# Shaping a nanobody against a nuclear transport factor 2 family protein

The surface covered by this nanobody ran from a helix across several neighboring strands and loops. It offered aromatic rings and leucines for nonpolar packing, together with acidic glutamates along the helix. It belonged to our target, a nuclear transport factor 2 family protein from a Gemmatimonadota bacterium.

The target sequence was: MKRPMDCTEPAAVFRRLYELISGPAEQERDWAAVRDLFDPDALLHSELTLPDGSHQSGTWSVDEFCEAAAEEYRQSGFWEREVACRAECFGDIAQVWSTYESRVGSPASAPAGRGVNAVHLLRREGSWRIVSVIFQLERGTDGIPSAYLPGQGAG

The starting nanobody was: QVQLVESGGGLVQAGGSLRLSCAASERKPFFLIEGWFRQAPGKEREFVAAINLLEGTTDYADSVKGRFTISRDNNKNTISLQMNSLKPEDTAVYYCAAGRPNGPAEPAEGYAHWGQGTQVTVSS

Backbone model:
């Protein structure tokens, strides 16, 4: 019998996104499969405070994100993976805090960046779908807290 | 489609100054490094300067250090290249570029988007 707080399924839905977008430039991603992870009305929001104190933020539909990503990935290969995950769920709602690491050009290159995706999911008609993603890249002045890195708050 | 549009090029006498600007037609979630390259007739395109938007750090080619300054206006989503103490050797088409950081800022391969270029001519 699974525990009531087993959030494996909604966490796996978001983890699937990293798998679908990763690959060499020559490989067009399965953007239909990417869109299927999301609620049709889902939004992705980037929030970034720059070193001078100003803000850079934006909100994208799933289609806008996919179009931007496709254009970028045709120029060079892109690989992204989850390095830590915290998940909480109750009934048909879930939240996932996914720490990622990305590489550009080659899966053997040094990491190009690291950041956090703050994710909300809903279960509708038996399927978990991503409703929102708020994401931020790690900056030199705002390191990712140890609770969201491997070997710490993952328990 | 993202379009990068350069402006501010022109003819200037040696010792003079120019300010180049680059505007993006729309913001993309993957614009994290922005920079300038240049190409003189018969030469390879070469790195000039870059700014890492996350870290606020800048990088310059040795040939322009101390003379050129890259900066960003985050409210207008534009970057600028202030070029002082211009020399005839600075004559080139200057290209704005943007992409995701991937190690060093100098290799052109790290930039997915490019402008059409603006001519800078420095007369003796």
């Amino acid at each position: 019998m699974k525990r009531p707080m087993d959030c494996t399924e909604p966490a796996a839905v978001f983890r699937r996104l990293y798998e679908l977008i990763s690959g060499p430039a020559e490989q067009e991603r399965d953007w239909a499969a990417v869109r299927d992870l999301f609620d049709p009305d889902a939004l992705l929001h980037s929030e970034l405070t720059l070193p001078d104190g100003s803000h850079q933020s934006g909100t994208w539909s799933v289609d806008e994100f996919c179009e931007a990503a496709a254009e970028e990935y045709r120029q060079s290969g892109f690989w992204e993976r989850e390095v830590a995950c915290r998940a909480e769920c109750f009934g048909d709602i879930a939240q996932v805090w996914s720490t990622y690491e990305s590489r550009v050009g080659s899966p053997a290159s040094a990491p190009a960046g690291r950041g956090v995706n703050a994710v909300h999911l809903l279960r509708r008609e038996g399927s978990w779908r991503i409703v929102s993603v708020i994401f931020q890249l790690e900056r030199g002045t705002d390191g990712i807290p140890s609770a969201y890195l491997p070997g710490q708050g993952a328990g | 489609q993202v379009q990068l549009v350069e402006s501010g090029g022109g003819l200037v006498q040696a010792g003079g100054s120019l300010r180049l600007s680059c505007a993006a037609s729309e913001r993309k979630p993957f614009f994290l490094i922005e920079g300038w390259f240049r190409q003189a007739p018969g030469k390879e395109r070469e790195f000039v300067a870059a700014i890492n938007l996350l870290e606020g750090t800048t990088d310059y080619a040795d040939s322009v250090k101390g003379r050129f300054t890259i900066s960003r206006d985050n409210n207008k989503n534009t970057i600028s290249l202030q070029m002082n103490s211009l020399k005839p050797e600075d004559t080139a088409v200057y290209y704005c570029a943007a992409g995701r950081p991937n190690g060093p800022a100098e290799p052109a391969e790290g930039y997915a988007h490019w402008g059409q270029g603006t001519q800078v001519t420095v007369s003796s």

None of these binders was made or tested, so every structure and binding effect is a prediction. Residues are numbered sequentially along each chain, without an antibody numbering scheme.

At the start, P29 in the binder's CDR1 lay against target W60 and A68, and L54 in CDR2 against target L48 and L137. From CDR3, R100 and N102 reached target F78 and V104, respectively. Each variant was built on the best design so far, which we will call the template, and compared with it. All mutations were in the binder.

## 1. L54->R

The mutation L54->R in CDR2 was predicted to be harmful. Leucine had rested on target L48 and L137, whereas the arginine variant could not be placed reliably. A charged group was probably a poor partner for those two hydrocarbon side chains, and the starting design remained the template.

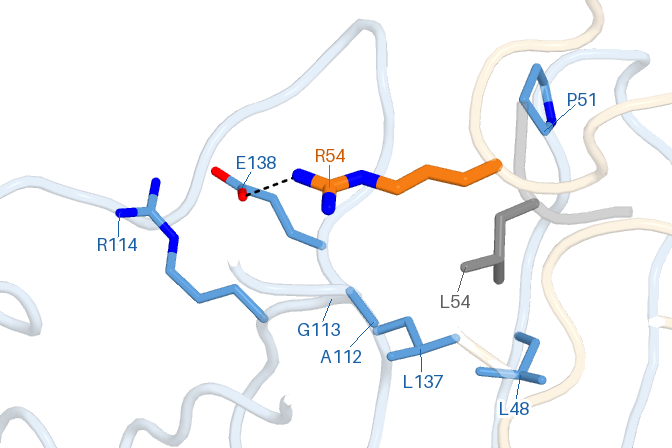
L54->R is shown near target L48, L137 and E138, with the old side chain gray, the new one orange and target residues blue. Here and below, any dashes link polar atoms that lie close in one sampled model; some don't hold up in repeat predictions, and the text doesn't count them.

## 2. L54->E

The opposite charge, L54->E, was also predicted to be harmful. No dependable binding arrangement emerged to replace the packing on target L48 and L137. Since both charges fared badly, the loss of nonpolar surface seemed the likelier cause, and leucine stayed.

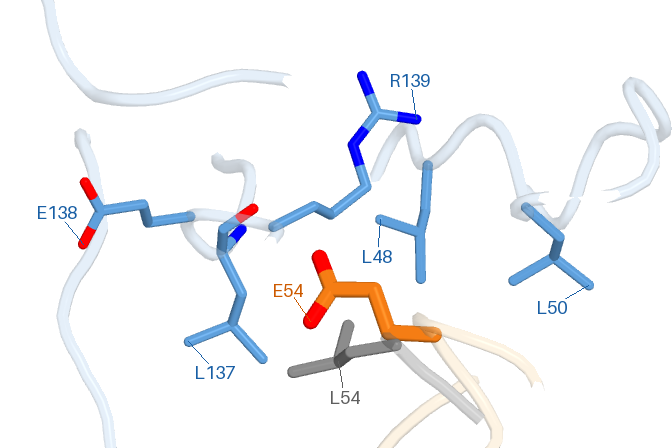
L54->E, laid onto the template's pose, appears beside target L48, L50, L137 and R139.

## 3. F30->L/N102->K

Changing CDR1 and CDR3 together with F30->L/N102->K came out as harmful in the prediction. F30 had made no consistent contact, while N102 had touched target V104. The variant's placement was uncertain, and neither mutation could be blamed individually. Both were dropped.

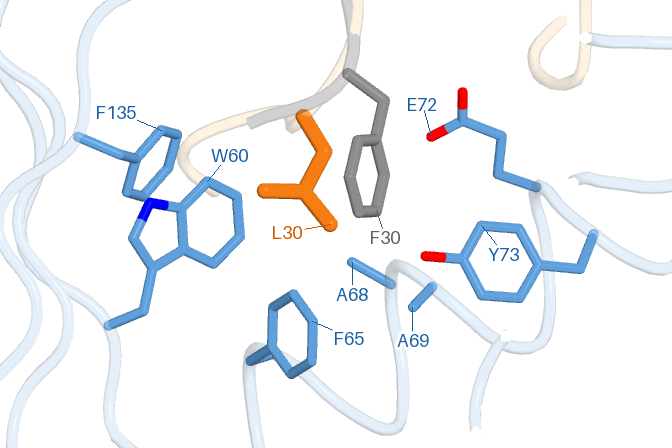
F30->L is drawn among target W60, F65, Y73 and F135.

## 4. P29->L

In CDR1, P29->L was predicted to be harmless, with no real gain. Leucine met target W60 and A68 just as proline had, suggesting that either nonpolar side chain could serve there. The template kept its proline.

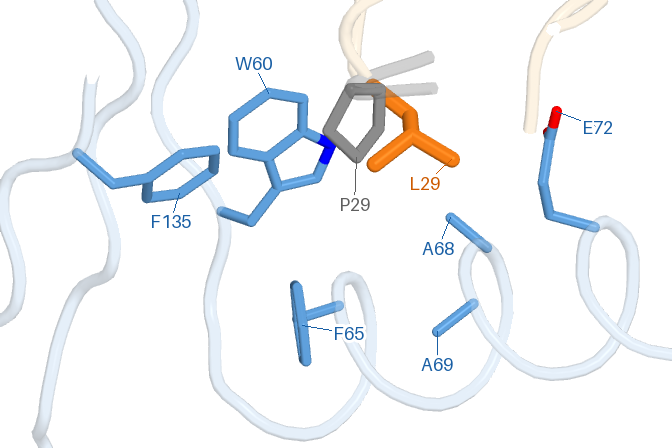
P29->L is seen next to target W60, A68 and F135.

## 5. R100->V

For R100->V in CDR3, the predicted effect was harmful. Arginine had leaned on target F78, and with valine the binder had no well-defined position. Valine is nonpolar but short and branched, so it may have lacked the necessary reach. The template was unchanged.

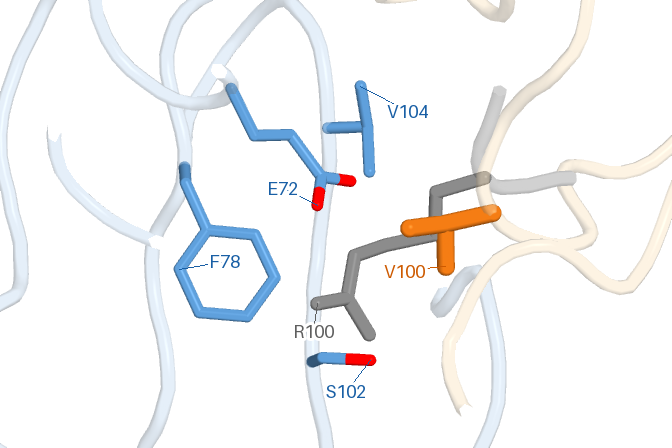
R100->V is shown with target E72, F78 and V104.

## 6. L53->Y/L54->D

The CDR2 pair L53->Y/L54->D was computed to be harmful and was set aside. L53 had only grazed target L50 and P51, while L54 had sat on target L48 and L137. The new contacts were too uncertain to read. Aspartate plausibly suited that greasy patch poorly, though tyrosine might have contributed.

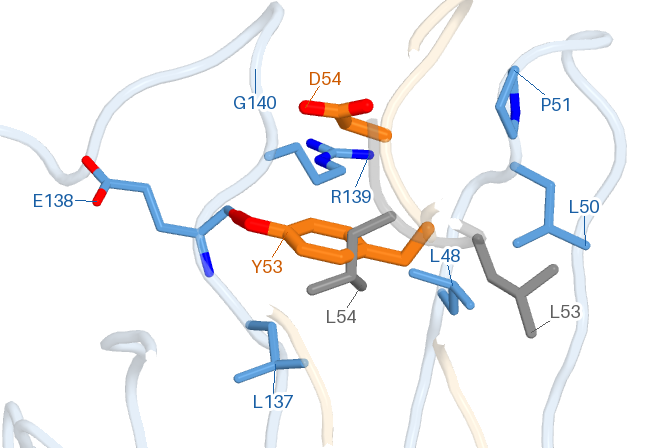
L53->Y/L54->D appears alongside target L48, L50, P51 and L137.

## 7. R100->N

Back in CDR3, R100->N was predicted to be harmful, so arginine stayed. Its contact with target F78 gave way to a complex with no trustworthy geometry. Polar asparagine and nonpolar valine had now both done poorly, which hinted that side-chain length mattered here.

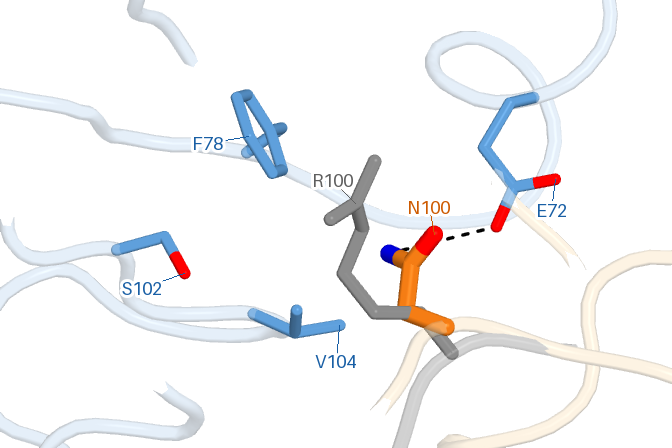
R100->N is drawn near target E72, F78 and V104.

## 8. L54->N/G99->S

The prediction for L54->N/G99->S was a harmful one, and neither mutation was kept. L54 had covered target L48 and L137, while G99 in CDR3 had no regular partner. The variant found no convincing fit. Either polarity at position 54 or reduced backbone freedom at position 99 could have been responsible.

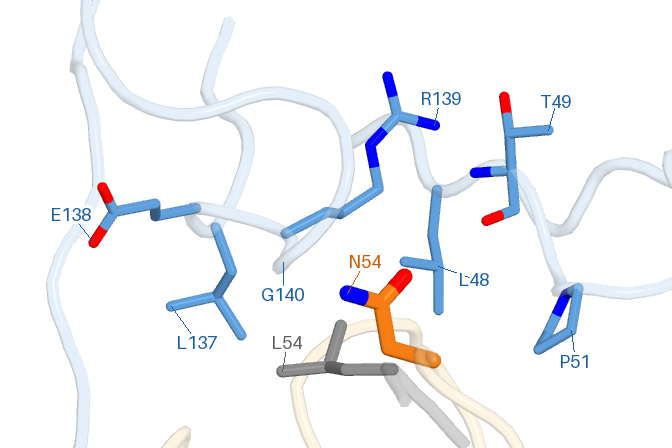
L54->N is shown beside target L48, P51 and L137.

## 9. L54->D

On its own, L54->D was predicted to be harmful. Once more, removing the leucine that met target L48 and L137 left the binder's position unresolved. Aspartate therefore needed no neighboring tyrosine to do harm, consistent with a patch that disfavored charge. We still had the original template.

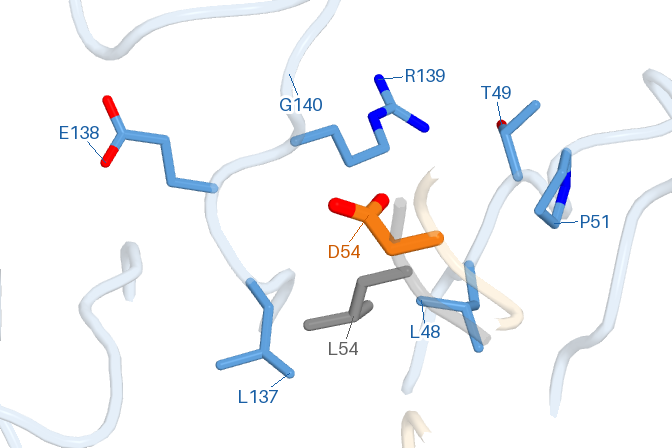
L54->D is seen with target L48, L137 and E138.

## 10. P107->A

The CDR3 mutation P107->A was predicted to be helpful. Neither residue contacted the target consistently, although elsewhere binder P29 gained packing against target F135. Removing the proline ring may have let the loop relax, but the contacts did not establish a cause. This variant became the template.

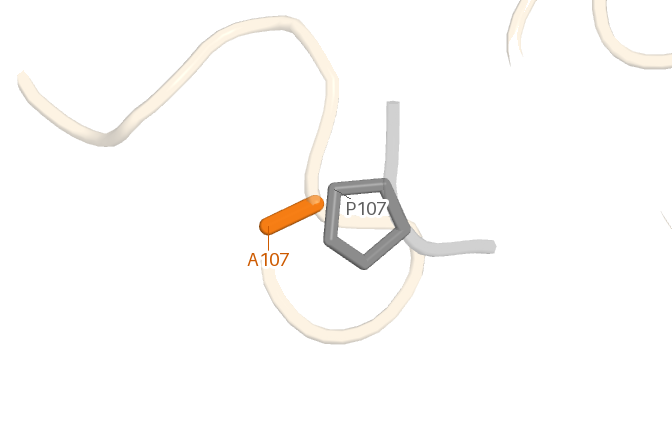
P107->A is shown with no target residue close enough to be drawn.

## 11. R100->M/P101->L

Together, R100->M/P101->L in CDR3 were predicted to be very helpful. Arginine had formed a salt bridge with target E72 and touched F78. Methionine instead packed against E72 and made a backbone hydrogen bond to it. Next door, proline had touched target L137, whereas leucine nestled among target E72, Y73, F78 and V104.

The whole binder shifted. Its F30 left target F135 for S46, Q56 and W60, and its P29 lost contact with target W60 and F135. Leucine filling a largely nonpolar patch was a plausible source of the gain, but neither mutation was tried alone. Both entered the template.

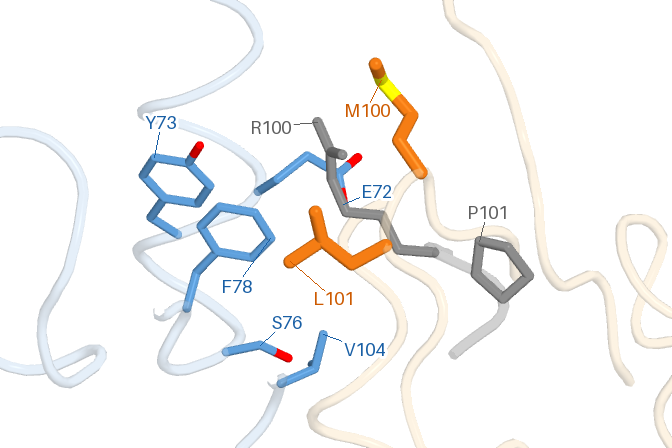
R100->M/P101->L appears near target E72, Y73, F78 and V104, with the old binder laid onto the new pose.

## 12. F31->H

A strongly harmful effect was predicted for F31->H in CDR1. Phenylalanine had made a backbone hydrogen bond to target Q56, while histidine bonded to target E72. Binder F30, N74 and L101 lost their respective contacts with target Q56, S54 and Y73, although new contacts formed with target F135, R139 and G140. The more polar ring may have unsettled the surrounding packing, but these exchanges did not clearly explain so large a loss. F31 was retained.

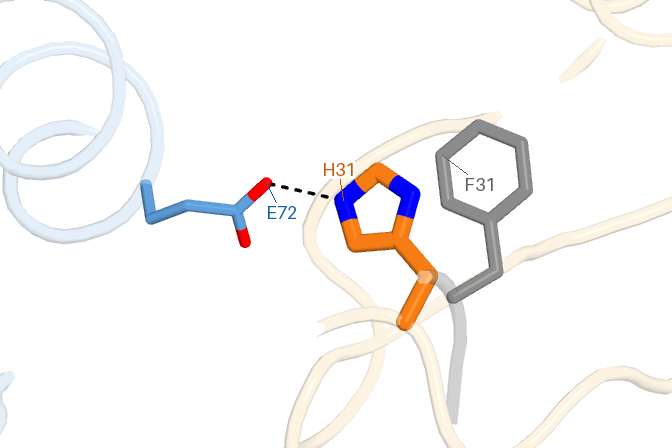
F31->H is drawn with target E72.

## 13. F30->I

Also in CDR1, F30->I was predicted to be harmless, leaving things about level. Phenylalanine had touched target S46, L48, Q56, S57 and W60, and isoleucine gave up L48 and W60 while keeping the rest. An aromatic ring was apparently dispensable in this pose. Without a gain, the template stood.

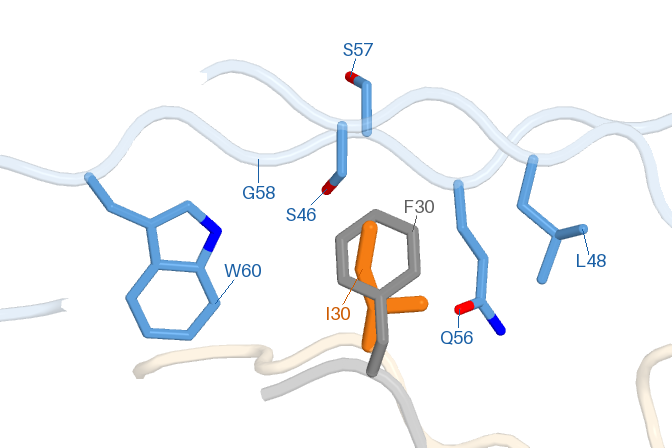
F30->I is shown among target S46, L48, Q56, S57 and W60.

## 14. P29->Y

The CDR1 mutation P29->Y was predicted to be highly helpful. Since the shift in pose, proline had lacked a stable partner, and tyrosine now reached target W60 and A68. Its large ring probably bridged a gap that proline could no longer span.

Nearby, binder K28, F30 and L32 gained packing on target G58, F135 and L48, respectively. Binder F30 and F31 let go of target Q56, and framework residue N74 left target S54. Tyrosine was carried into the new template.

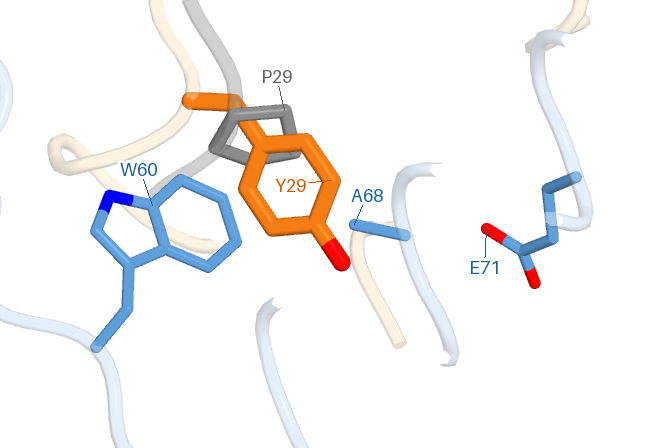
P29->Y is seen beside target W60, A68 and E71.

## 15. M100->L

Exchanging nonpolar side chains with M100->L was predicted to be harmful. Leucine preserved the packing and backbone hydrogen bond with target E72, but missed W60 and A68, which methionine had reached in this template. Binder F30 also lost target W60, and binder L32 lost target L48. Methionine's longer, unbranched chain seemed the better fit, and it stayed.

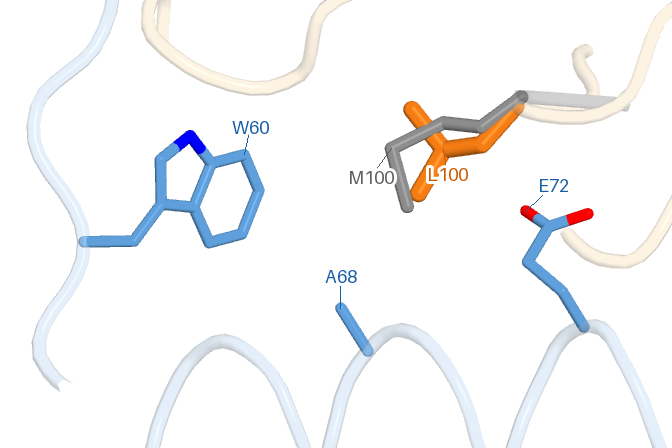
M100->L is drawn near target W60, A68 and E72.

## 16. K28->R/A112->Q

With K28->R/A112->Q, in CDR1 and CDR3, the predicted effect was very harmful. Lysine had lain along target G58 and W60 and formed a salt bridge with E64. Arginine instead paired with target E71 and made a backbone hydrogen bond to Q56. At binder position 112, packing moved from target E72 to Q75 and S76.

The binder changed position, and despite some new contacts, its Y29 lost target A68 and its F30 lost target S46 and W60. Disturbed CDR1 packing may explain the result, though either mutation could have caused it. The pair was discarded.

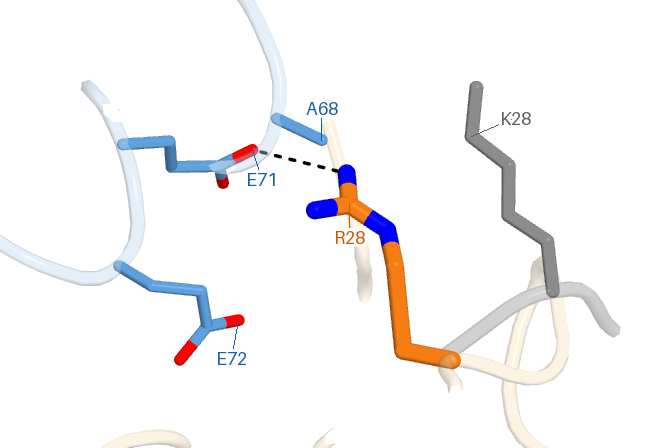
K28->R appears with target A68, E71 and E72, with the old binder laid onto the new pose.

## 17. M100->R/E109->Y

The CDR3 pair M100->R/E109->Y was predicted to be harmful. Arginine kept methionine's contacts with target E72 but not those with W60 and A68. Tyrosine retained glutamate's backbone hydrogen bond to target S76 and added packing on G105. Elsewhere, binder K28 lost target G58 and W60, while binder F30 traded target F135 for Q56 and S57. Poorer coverage of target W60 was a possible cause, but the two mutations could not be separated, and neither was adopted.

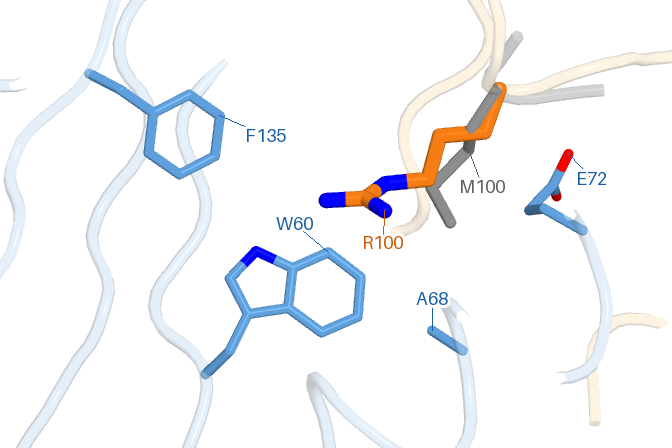
M100->R is shown near target W60, A68, E72 and F135.

## The resulting design and the target's preferences

The best design carried P29->Y/R100->M/P101->L/P107->A. It was predicted to be far better than the start, with a confidently modelled interface.

Its sequence was: QVQLVESGGGLVQAGGSLRLSCAASERKYFFLIEGWFRQAPGKEREFVAAINLLEGTTDYADSVKGRFTISRDNNKNTISLQMNSLKPEDTAVYYCAAGMLNGPAEAAEGYAHWGQGTQVTVSS

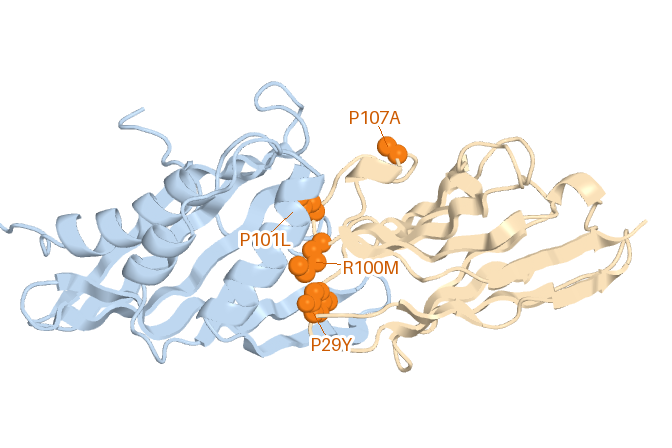
The whole final complex is shown with the target pale blue, the binder pale orange and side chains that differ from the start as orange spheres.

Overall, the predictions favored nonpolar packing on three target patches. At target W60 and A68, they favored an aromatic tyrosine at binder position 29 and a long, flexible methionine at 100. At target Y73, F78 and V104, they favored leucine at binder position 101, though only as tested with that methionine. Near target L137, they favored keeping leucine at binder position 54.

Around this core, the preferred binder had a bulky nonpolar residue at 30, phenylalanine at 31 and alanine at 107. Its K28 paired with target E64, and its M100 and H113 formed hydrogen bonds with target E72. The predictions argued against charge at binder position 54, shorter or branched side chains at 100, histidine at 31, and combinations that drew CDR1 away from target W60.